Designing a minibinder against a Clostridium HEPN domain protein

Target, a HEPN domain protein from Clostridium: MVKKKELQKLSDRKLEELKKLYDARFYDSVVEQSGLVVEYGLKASICKNIKKDMYPEYGRYKIHEPEKLIDLANLRNDLELEKSNNIDFFVSWSLLSKWSVNFRYRPIGSSDEKESKEYIKALDDQIGGVHPWIRKHW

Starting binder: SESKSEEEERKDYLRAIERKYKKVKKAKKAGASPIEISDAKEKLVFVVFRFFIRFFGDDGEEAFKEFIKALLQ

Computed backbone of the complex, before any changes:
Amino acid sequence: MVKKKELQKLSDRKLEELKKLYDARFYDSVVEQSGLVVEYGLKASICKNIKKDMYPEYGRYKIHEPEKLIDLANLRNDLELEKSNNIDFFVSWSLLSKWSVNFRYRPIGSSDEKESKEYIKALDDQIGGVHPWIRKHW
Amino acid sequence: SESKSEEEERKDYLRAIERKYKKVKKAKKAGASPIEISDAKEKLVFVVFRFFIRFFGDDGEEAFKEFIKALLQ
């Protein structure tokens, strides 16, 4: 029971929070929470696709996997086109699409500064960033 | 620590990369759908990313991208 516009704000805010976590050297948290930027954004896009102000929090909509969210948002064709036309986006999507909801159970110290920076770039890069792409579709 | 030597870890990554690369080639030969080939490519990209993060410094990010571009032709 979350409004589409709140999901958009959550996606934008989470990305800024990741940058703050990175500055504070909480690298495991950056990697663990990177997928939430995608999840919130794609859930906003799903609201657009089904023409509802509120995200349905039941049944087939209770999912977290980026690939499943893409299908629910009816973005499969747009995604495959962007992947084909933009190698930087393809790399970014590869990193984020293999994100696991179970990342939070990884041992402390499993991620370092370099990995965290790459996940932020995969989200935020102006050329290949997944978050700017999702914003075009919400 | 040397419980698993850096050289052994490097060899493990290279073998994983080879396996993922072979899966991409096998999918292409078998005439798999574009989505299936893309998924196999994404899995290859992910393991190559982990390899470069583990064994390369900041300069490794550019080498990673050039390597991936060559692999995904």

All structures here are computed models, so every effect on binding is a prediction and not a measurement.

1. What does E61H do to the starting binder? Glu61, in helix 3, forms a salt bridge with target Lys121 and lies against the similarly charged target Glu118. Result: Predicted affinity is higher, and this variant becomes the template, the design on which further mutations are made. His61 touches both target residues and hydrogen-bonds to Glu118. Relief of charge repulsion probably outweighs the lost salt bridge.

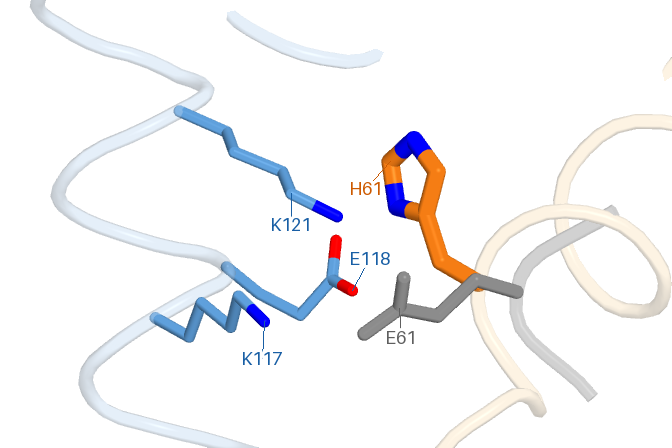
E61H, with the old side chain in gray, the new one in orange, and target Lys117, Glu118 and Lys121 in blue. Throughout, dashed lines are the polar contacts of just the one model drawn; the text follows the consensus of the predictions, so the two can differ.

2. How does the template respond to K41Q and L72Y? Lys41 in helix 2 and Leu72 in helix 3 both rest on target Phe90. Result: A large predicted loss, so the template stands. Both new side chains only graze Phe90, and binder Ile35, Val45 and Phe49 lose their packing with target Glu80, Val91 and Glu115, respectively. Poorer coverage of the aromatic ring is a likely cause, though either mutation could be responsible.

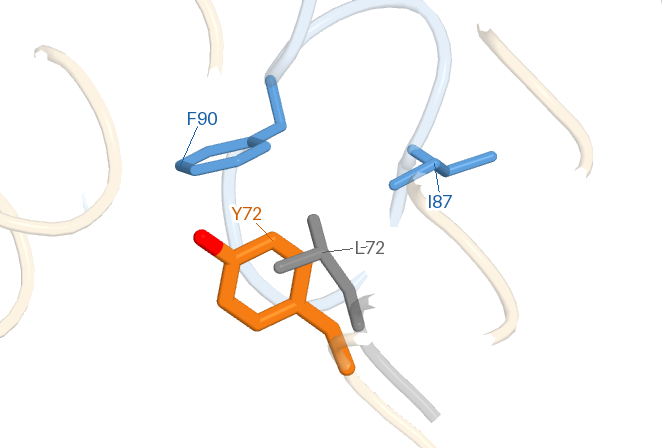
L72Y beside target Ile87 and Phe90.

3. What follows from F46Y with I68V? Phe46 in helix 2 lies against target Lys98, while Ile68 in helix 3 just brushes target Val91. Result: The pair is expected to enhance affinity and joins the template. Tyr46 and Val68 make much the same contacts as before, and binder Asp39 loses its salt bridge to Lys98. The contacts do not explain the gain.

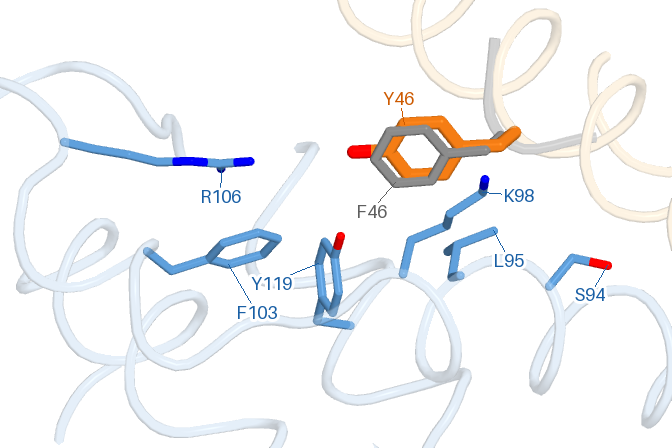
F46Y among target Ser94, Leu95, Lys98, Phe103, Arg106 and Tyr119.

4. What is the effect of V45F? Val45, in helix 2, nestles against target Phe90, Val91 and Ser94. Result: Predicted affinity is far lower, and Val45 stays. The variant cannot be placed reliably on the target, so its contacts are unknown. A phenyl ring is probably too bulky for the space that valine fills.

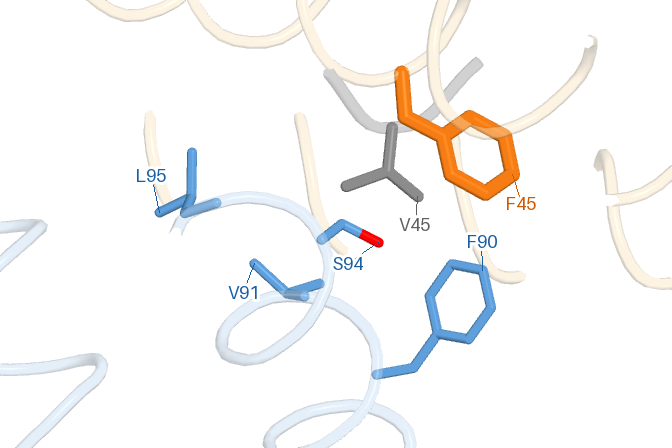
V45F with target Phe90, Val91, Ser94 and Leu95.

5. How do S38I and V45S fare together? In helix 2, Ser38 hydrogen-bonds to target Lys83, and Val45 meets target Phe90, Val91 and Ser94. Result: This is a much poorer predicted binder and is set aside. No dependable model of the complex emerges. Isoleucine cannot make the side-chain hydrogen bond, and serine offers little to a largely nonpolar patch, so either change may contribute.

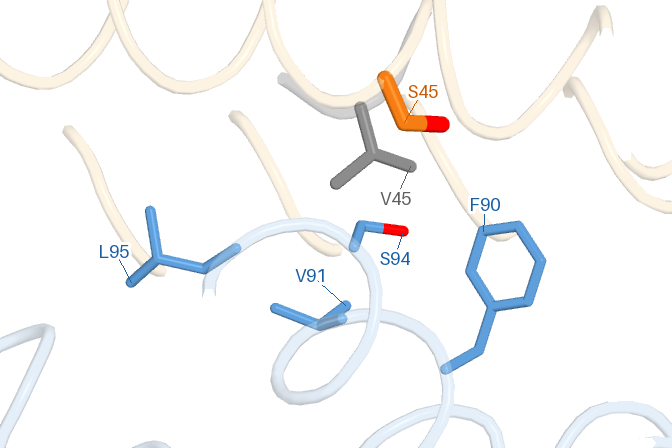
V45S with target Phe90, Val91, Ser94 and Leu95.

6. What happens with E42P and I53V, both in helix 2? Glu42 forms a salt bridge with target Lys83, touches Phe90 and Ser94, and sits near the acidic Glu67. Binder Ile53 lies against target Lys114 and Glu115, with a backbone hydrogen bond to Lys114. Result: The predicted effect is strongly negative, and neither mutation is kept. The binding arrangement becomes uncertain. Proline's tendency to break helices is a plausible cause, though this variant does not isolate it.

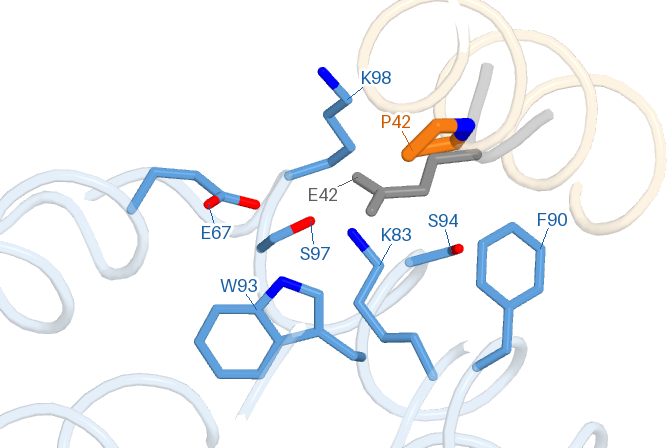
E42P among target Glu67, Lys83, Phe90, Trp93, Ser94, Ser97 and Lys98.

7. What does F56M change? Phe56, in a binder loop, makes a backbone hydrogen bond to target Lys114. Result: Predicted affinity is about the same, and the template keeps Phe56. Met56 preserves the bond, which presumably depends little on the side chain. Binder Phe52 gains contacts with target Lys114 and Glu118, without evident benefit.

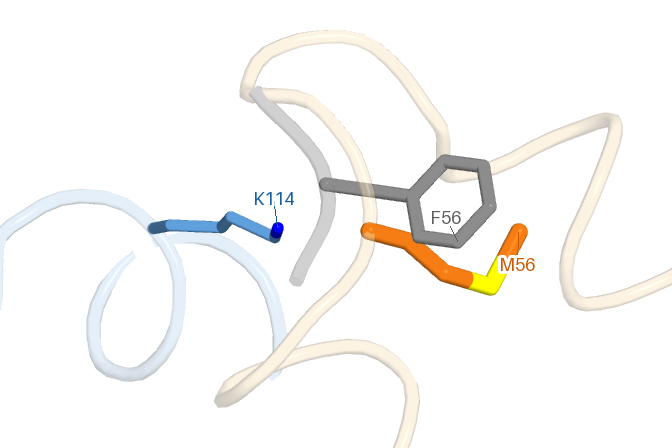
F56M next to target Lys114.

8. How do S38D and R50Q, both in helix 2, affect the template? Ser38 hydrogen-bonds to target Lys83, while Arg50 forms a salt bridge with target Glu115 near the positive target Arg106. Result: The predicted effect is neutral, so the template is unchanged. Asp38 forms a salt bridge with Lys83 and touches target Phe90, whereas Gln50 has no lasting contact. Binder Asp39 regains its bridge to target Lys98, and binder Ile35 parts from target Glu80. Gains and losses may cancel.

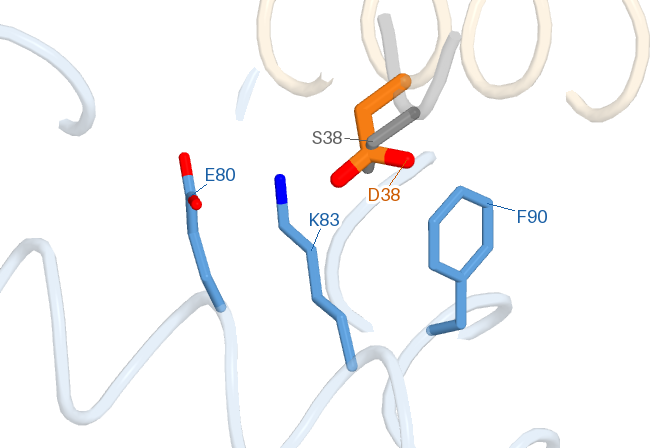
S38D with target Glu80, Lys83 and Phe90.

9. What comes of V45L with L72I? Both original residues touch target Phe90, and Val45 also meets target Val91 and Ser94. Result: The pair is expected to reduce affinity sharply and is dropped. The binder's position on the target cannot be modelled with confidence. Both mutations preserve hydrophobicity, which suggests that shape matters here. Leucine may crowd position 45, but L72I could share the blame.

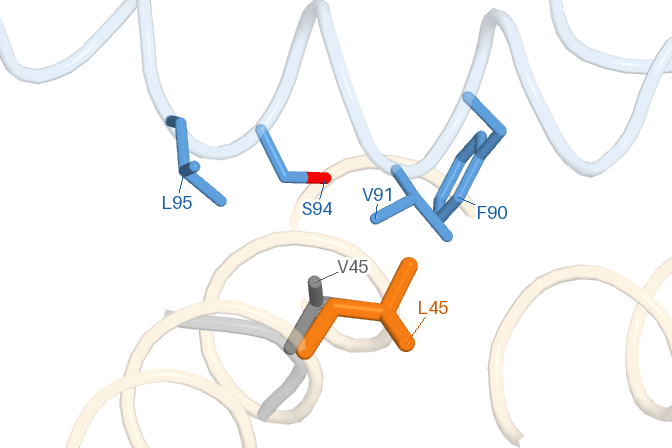
V45L, with the variant laid onto the template's pose, beside target Phe90, Val91, Ser94 and Leu95.

10. What do K41R and E42Q do in helix 2? Lys41 leans on target Phe90, while Glu42 pairs with target Lys83, touches Phe90 and Ser94, and lies near Glu67. Result: There is no clear predicted change, and neither is adopted. Arg41 stays on Phe90, and Gln42 keeps the packing while hydrogen-bonding to target Glu67, Lys83 and Ser97. These bonds and reduced repulsion may compensate for the missing salt bridge.

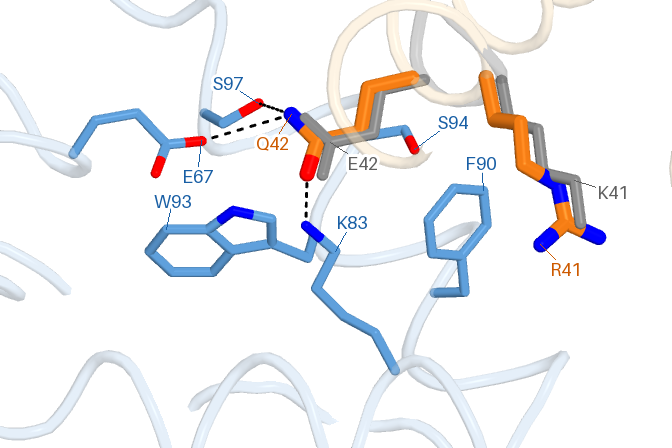
E42Q and K41R with target Glu67, Lys83, Phe90, Trp93, Ser94 and Ser97.

11. How does I53T compare with the template? Ile53, in helix 2, rests against target Lys114 and Glu115 and has a backbone hydrogen bond to Lys114. Result: Predicted affinity is lower, so Ile53 remains. Thr53 retains the hydrogen bond and the Glu115 contact but no longer packs against Lys114. Its polar hydroxyl may be a poor match for the carbon-rich stems of these target side chains.

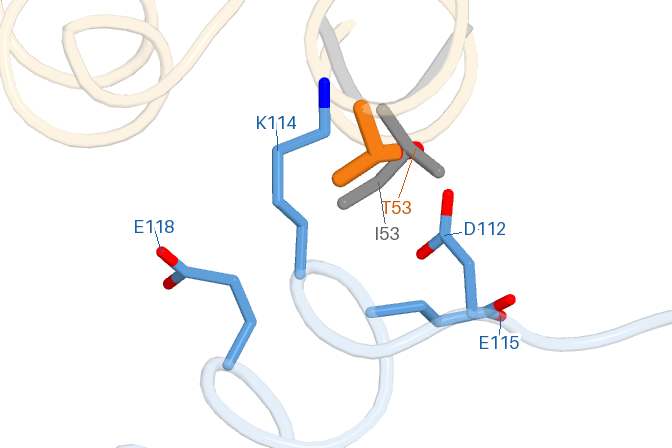
I53T near target Asp112, Lys114, Glu115 and Glu118.

12. What is the effect of V68M and K69Y in helix 3? Val68 lightly touches target Val91, and Lys69 lies on target Ile87. Result: A predicted loss, which leaves the template as it is. Met68 skims Ile87 and Val91, Tyr69 stays on Ile87, and binder Leu72 now reaches Ile87 too. These contacts offer no clear reason for the loss.

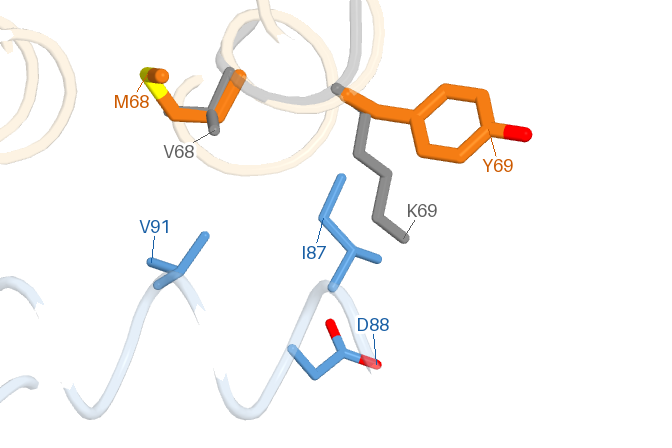
K69Y and V68M with target Ile87, Asp88 and Val91.

13. What happens when helix 3 carries H61E and F64V? His61 touches target Glu118 and Lys121, hydrogen-bonding to the former, and Phe64 covers target Val91. Result: This is a far poorer predicted binder and is discarded. Glu61 restores both the Lys121 salt bridge and the repulsion with Glu118. Val64 still reaches Val91, but binder Val45 loses it, and binder Lys41 leaves target Phe90. Undoing the first mutation probably costs something, and the smaller residue at 64 may loosen the packing further.

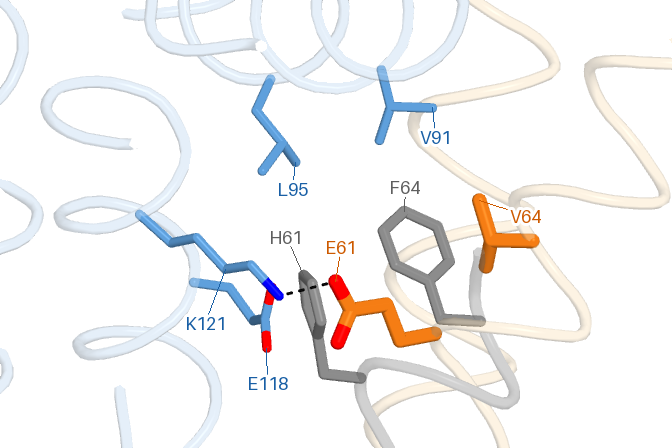
H61E and F64V with target Val91, Leu95, Glu118 and Lys121.

14. How do D39K and K65M fare? Asp39, in helix 2, has no stable target contact in the template, and Lys65, in helix 3, forms a salt bridge with target Asp88. Result: A predicted gain, and both mutations enter the template. Lys39 forms a salt bridge with target Glu67, although it also approaches the positive Arg76. Met65 lies against target Asp88 and Val91. Binder Glu42 and Phe52 add packing with target Lys83 and Glu118, respectively. The new charge pair, the added nonpolar contact or both may be responsible.

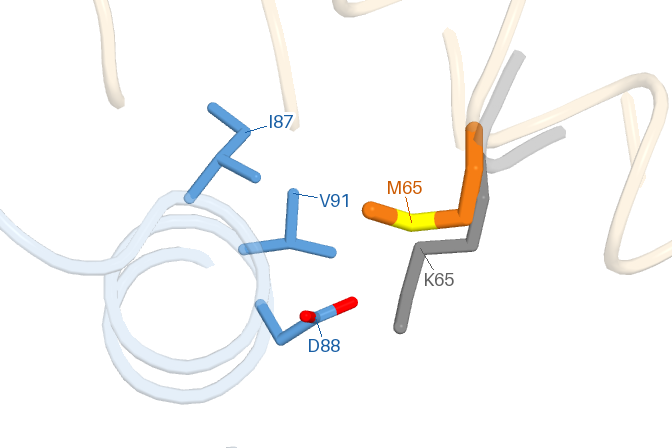
K65M beside target Ile87, Asp88 and Val91.

15. What follows from K23A with I53V? Lys23, in helix 1, makes no lasting target contact, while Ile53 meets target Lys114 and Glu115. Result: Predicted affinity is essentially unchanged, and the template stands. Ala23 likewise finds no partner. Val53 keeps the backbone hydrogen bond and the Glu115 contact but loses the Lys114 packing, just as threonine does. This suggests that threonine's polarity, more than the lost contact, explains variant 11.

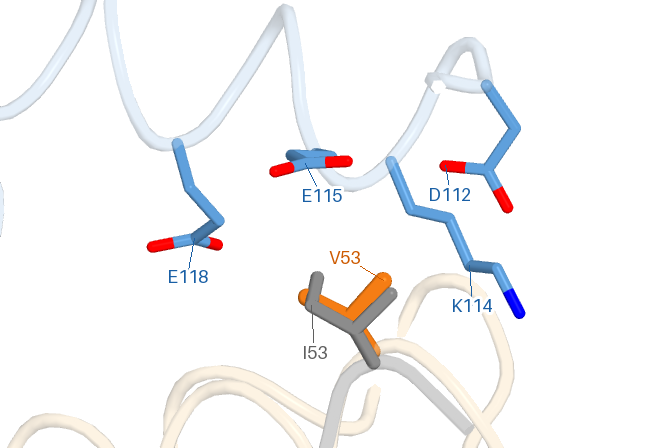
I53V near target Asp112, Lys114, Glu115 and Glu118.

16. What does E2L do? Glu2 lies in a loop at the binder's N-terminus and has no persistent contact with the target. Result: The predicted effect is neutral, and Glu2 stays. Leu2 does not engage the target either, probably because the position is too far from the interface.

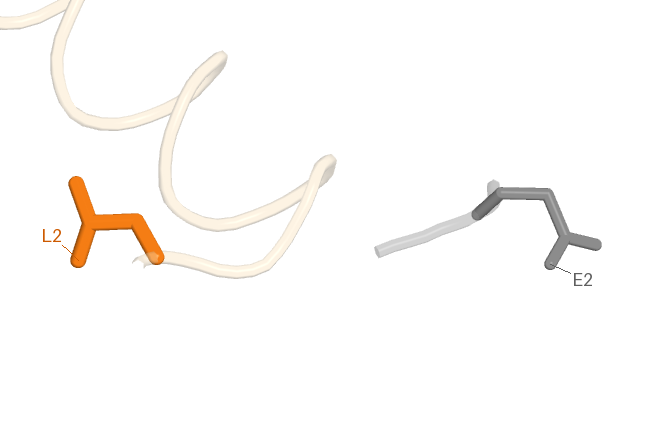
E2L, with the old binder laid onto the new pose and no target residue near enough to draw.

17. How does the template respond to K43N? Lys43, in helix 2, only brushes target Lys98. Result: The variant is a comparable predicted binder and is not carried forward. Asn43 hydrogen-bonds to Lys98, but such a bond may gain little over those both groups can make with water.

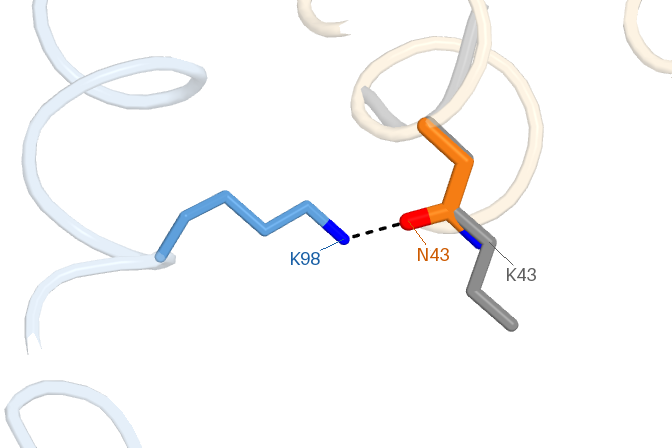
K43N next to target Lys98.

18. What comes of K41I with L72E? Binder Lys41 and Leu72 both lie against target Phe90. Result: Predicted affinity is much lower, so neither is kept. Ile41 holds on to Phe90, but Glu72 touches target Ile87 instead. Binder Val68 settles on target Ile87 and Val91, while binder Val45 loses Phe90 and Val91, and binder Ser38 loses a hydrogen bond to target Glu80. A charge at 72 may unsettle this hydrophobic patch, though K41I could also contribute.

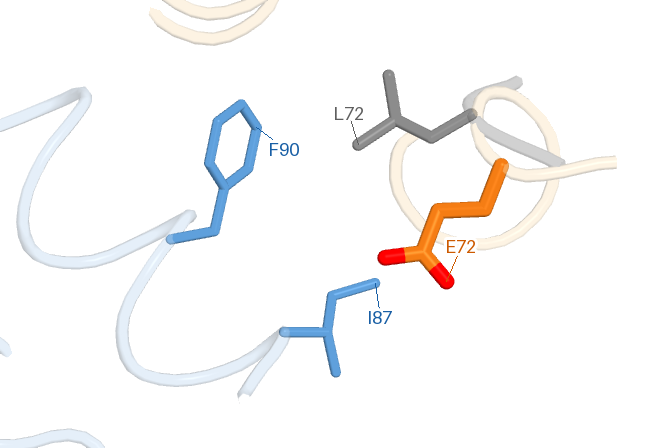
L72E beside target Ile87 and Phe90.

19. What is the effect of K69R? Lys69, in helix 3, rests on target Ile87. Result: Predicted affinity holds about level, and Lys69 remains. Arg69 also lies on Ile87, probably because its long stem can play the same part. Elsewhere the changes may offset one another: binder His61 gains a hydrogen bond to target Lys121, for example, while binder Val45 loses packing with target Phe90 and Val91.

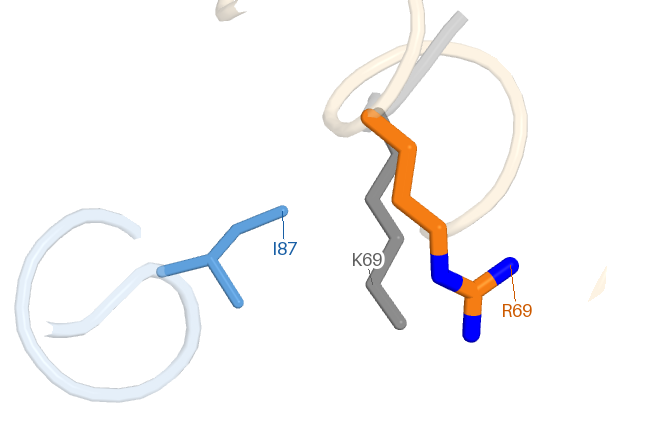
K69R next to target Ile87.

The best design overall is variant 14, which carries D39K, F46Y, E61H, K65M and I68V and is a far better predicted binder than the starting design.

Final binder: SESKSEEEERKDYLRAIERKYKKVKKAKKAGASPIEISKAKEKLVYVVFRFFIRFFGDDGHEAFMEFVKALLQ

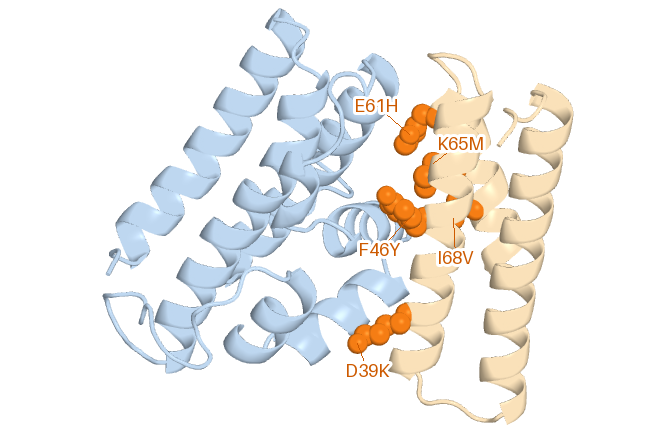
The whole final complex, with the target in pale blue, the binder in pale orange, and side chains that differ from the start as orange spheres.

What does this target want from a binder? The predictions favor closely fitted nonpolar contact from helices 2 and 3 over target Ile87, Phe90 and Val91. On the binder, that means a small valine at 45, leucine at 72, phenylalanine at 64 and long side chains such as lysine or arginine at 41 and 69. Every variant that alters 45, 64 or 72 shows a large predicted loss, although only V45F is tested alone.

Around target Lys114, Glu115 and Glu118, the predictions favor histidine over glutamate at binder position 61 and a nonpolar isoleucine or valine at 53. Binder Phe49 also packs here, and binder Ile35 lies against target Arg76 and Glu80, but neither is varied. Target Lys83 suits polar or acidic partners at binder positions 38 and 42. Binder Lys39 with Met65, and Tyr46 with Val68, are favored as pairs, with their separate contributions unknown.

The predictions argue against a bulky residue at 45, threonine at 53 and an acid at 61. With less certainty, because the mutations come in pairs, they also discourage serine at 45, proline at 42, a smaller residue at 64, tyrosine or glutamate at 72, and Met68 together with Tyr69.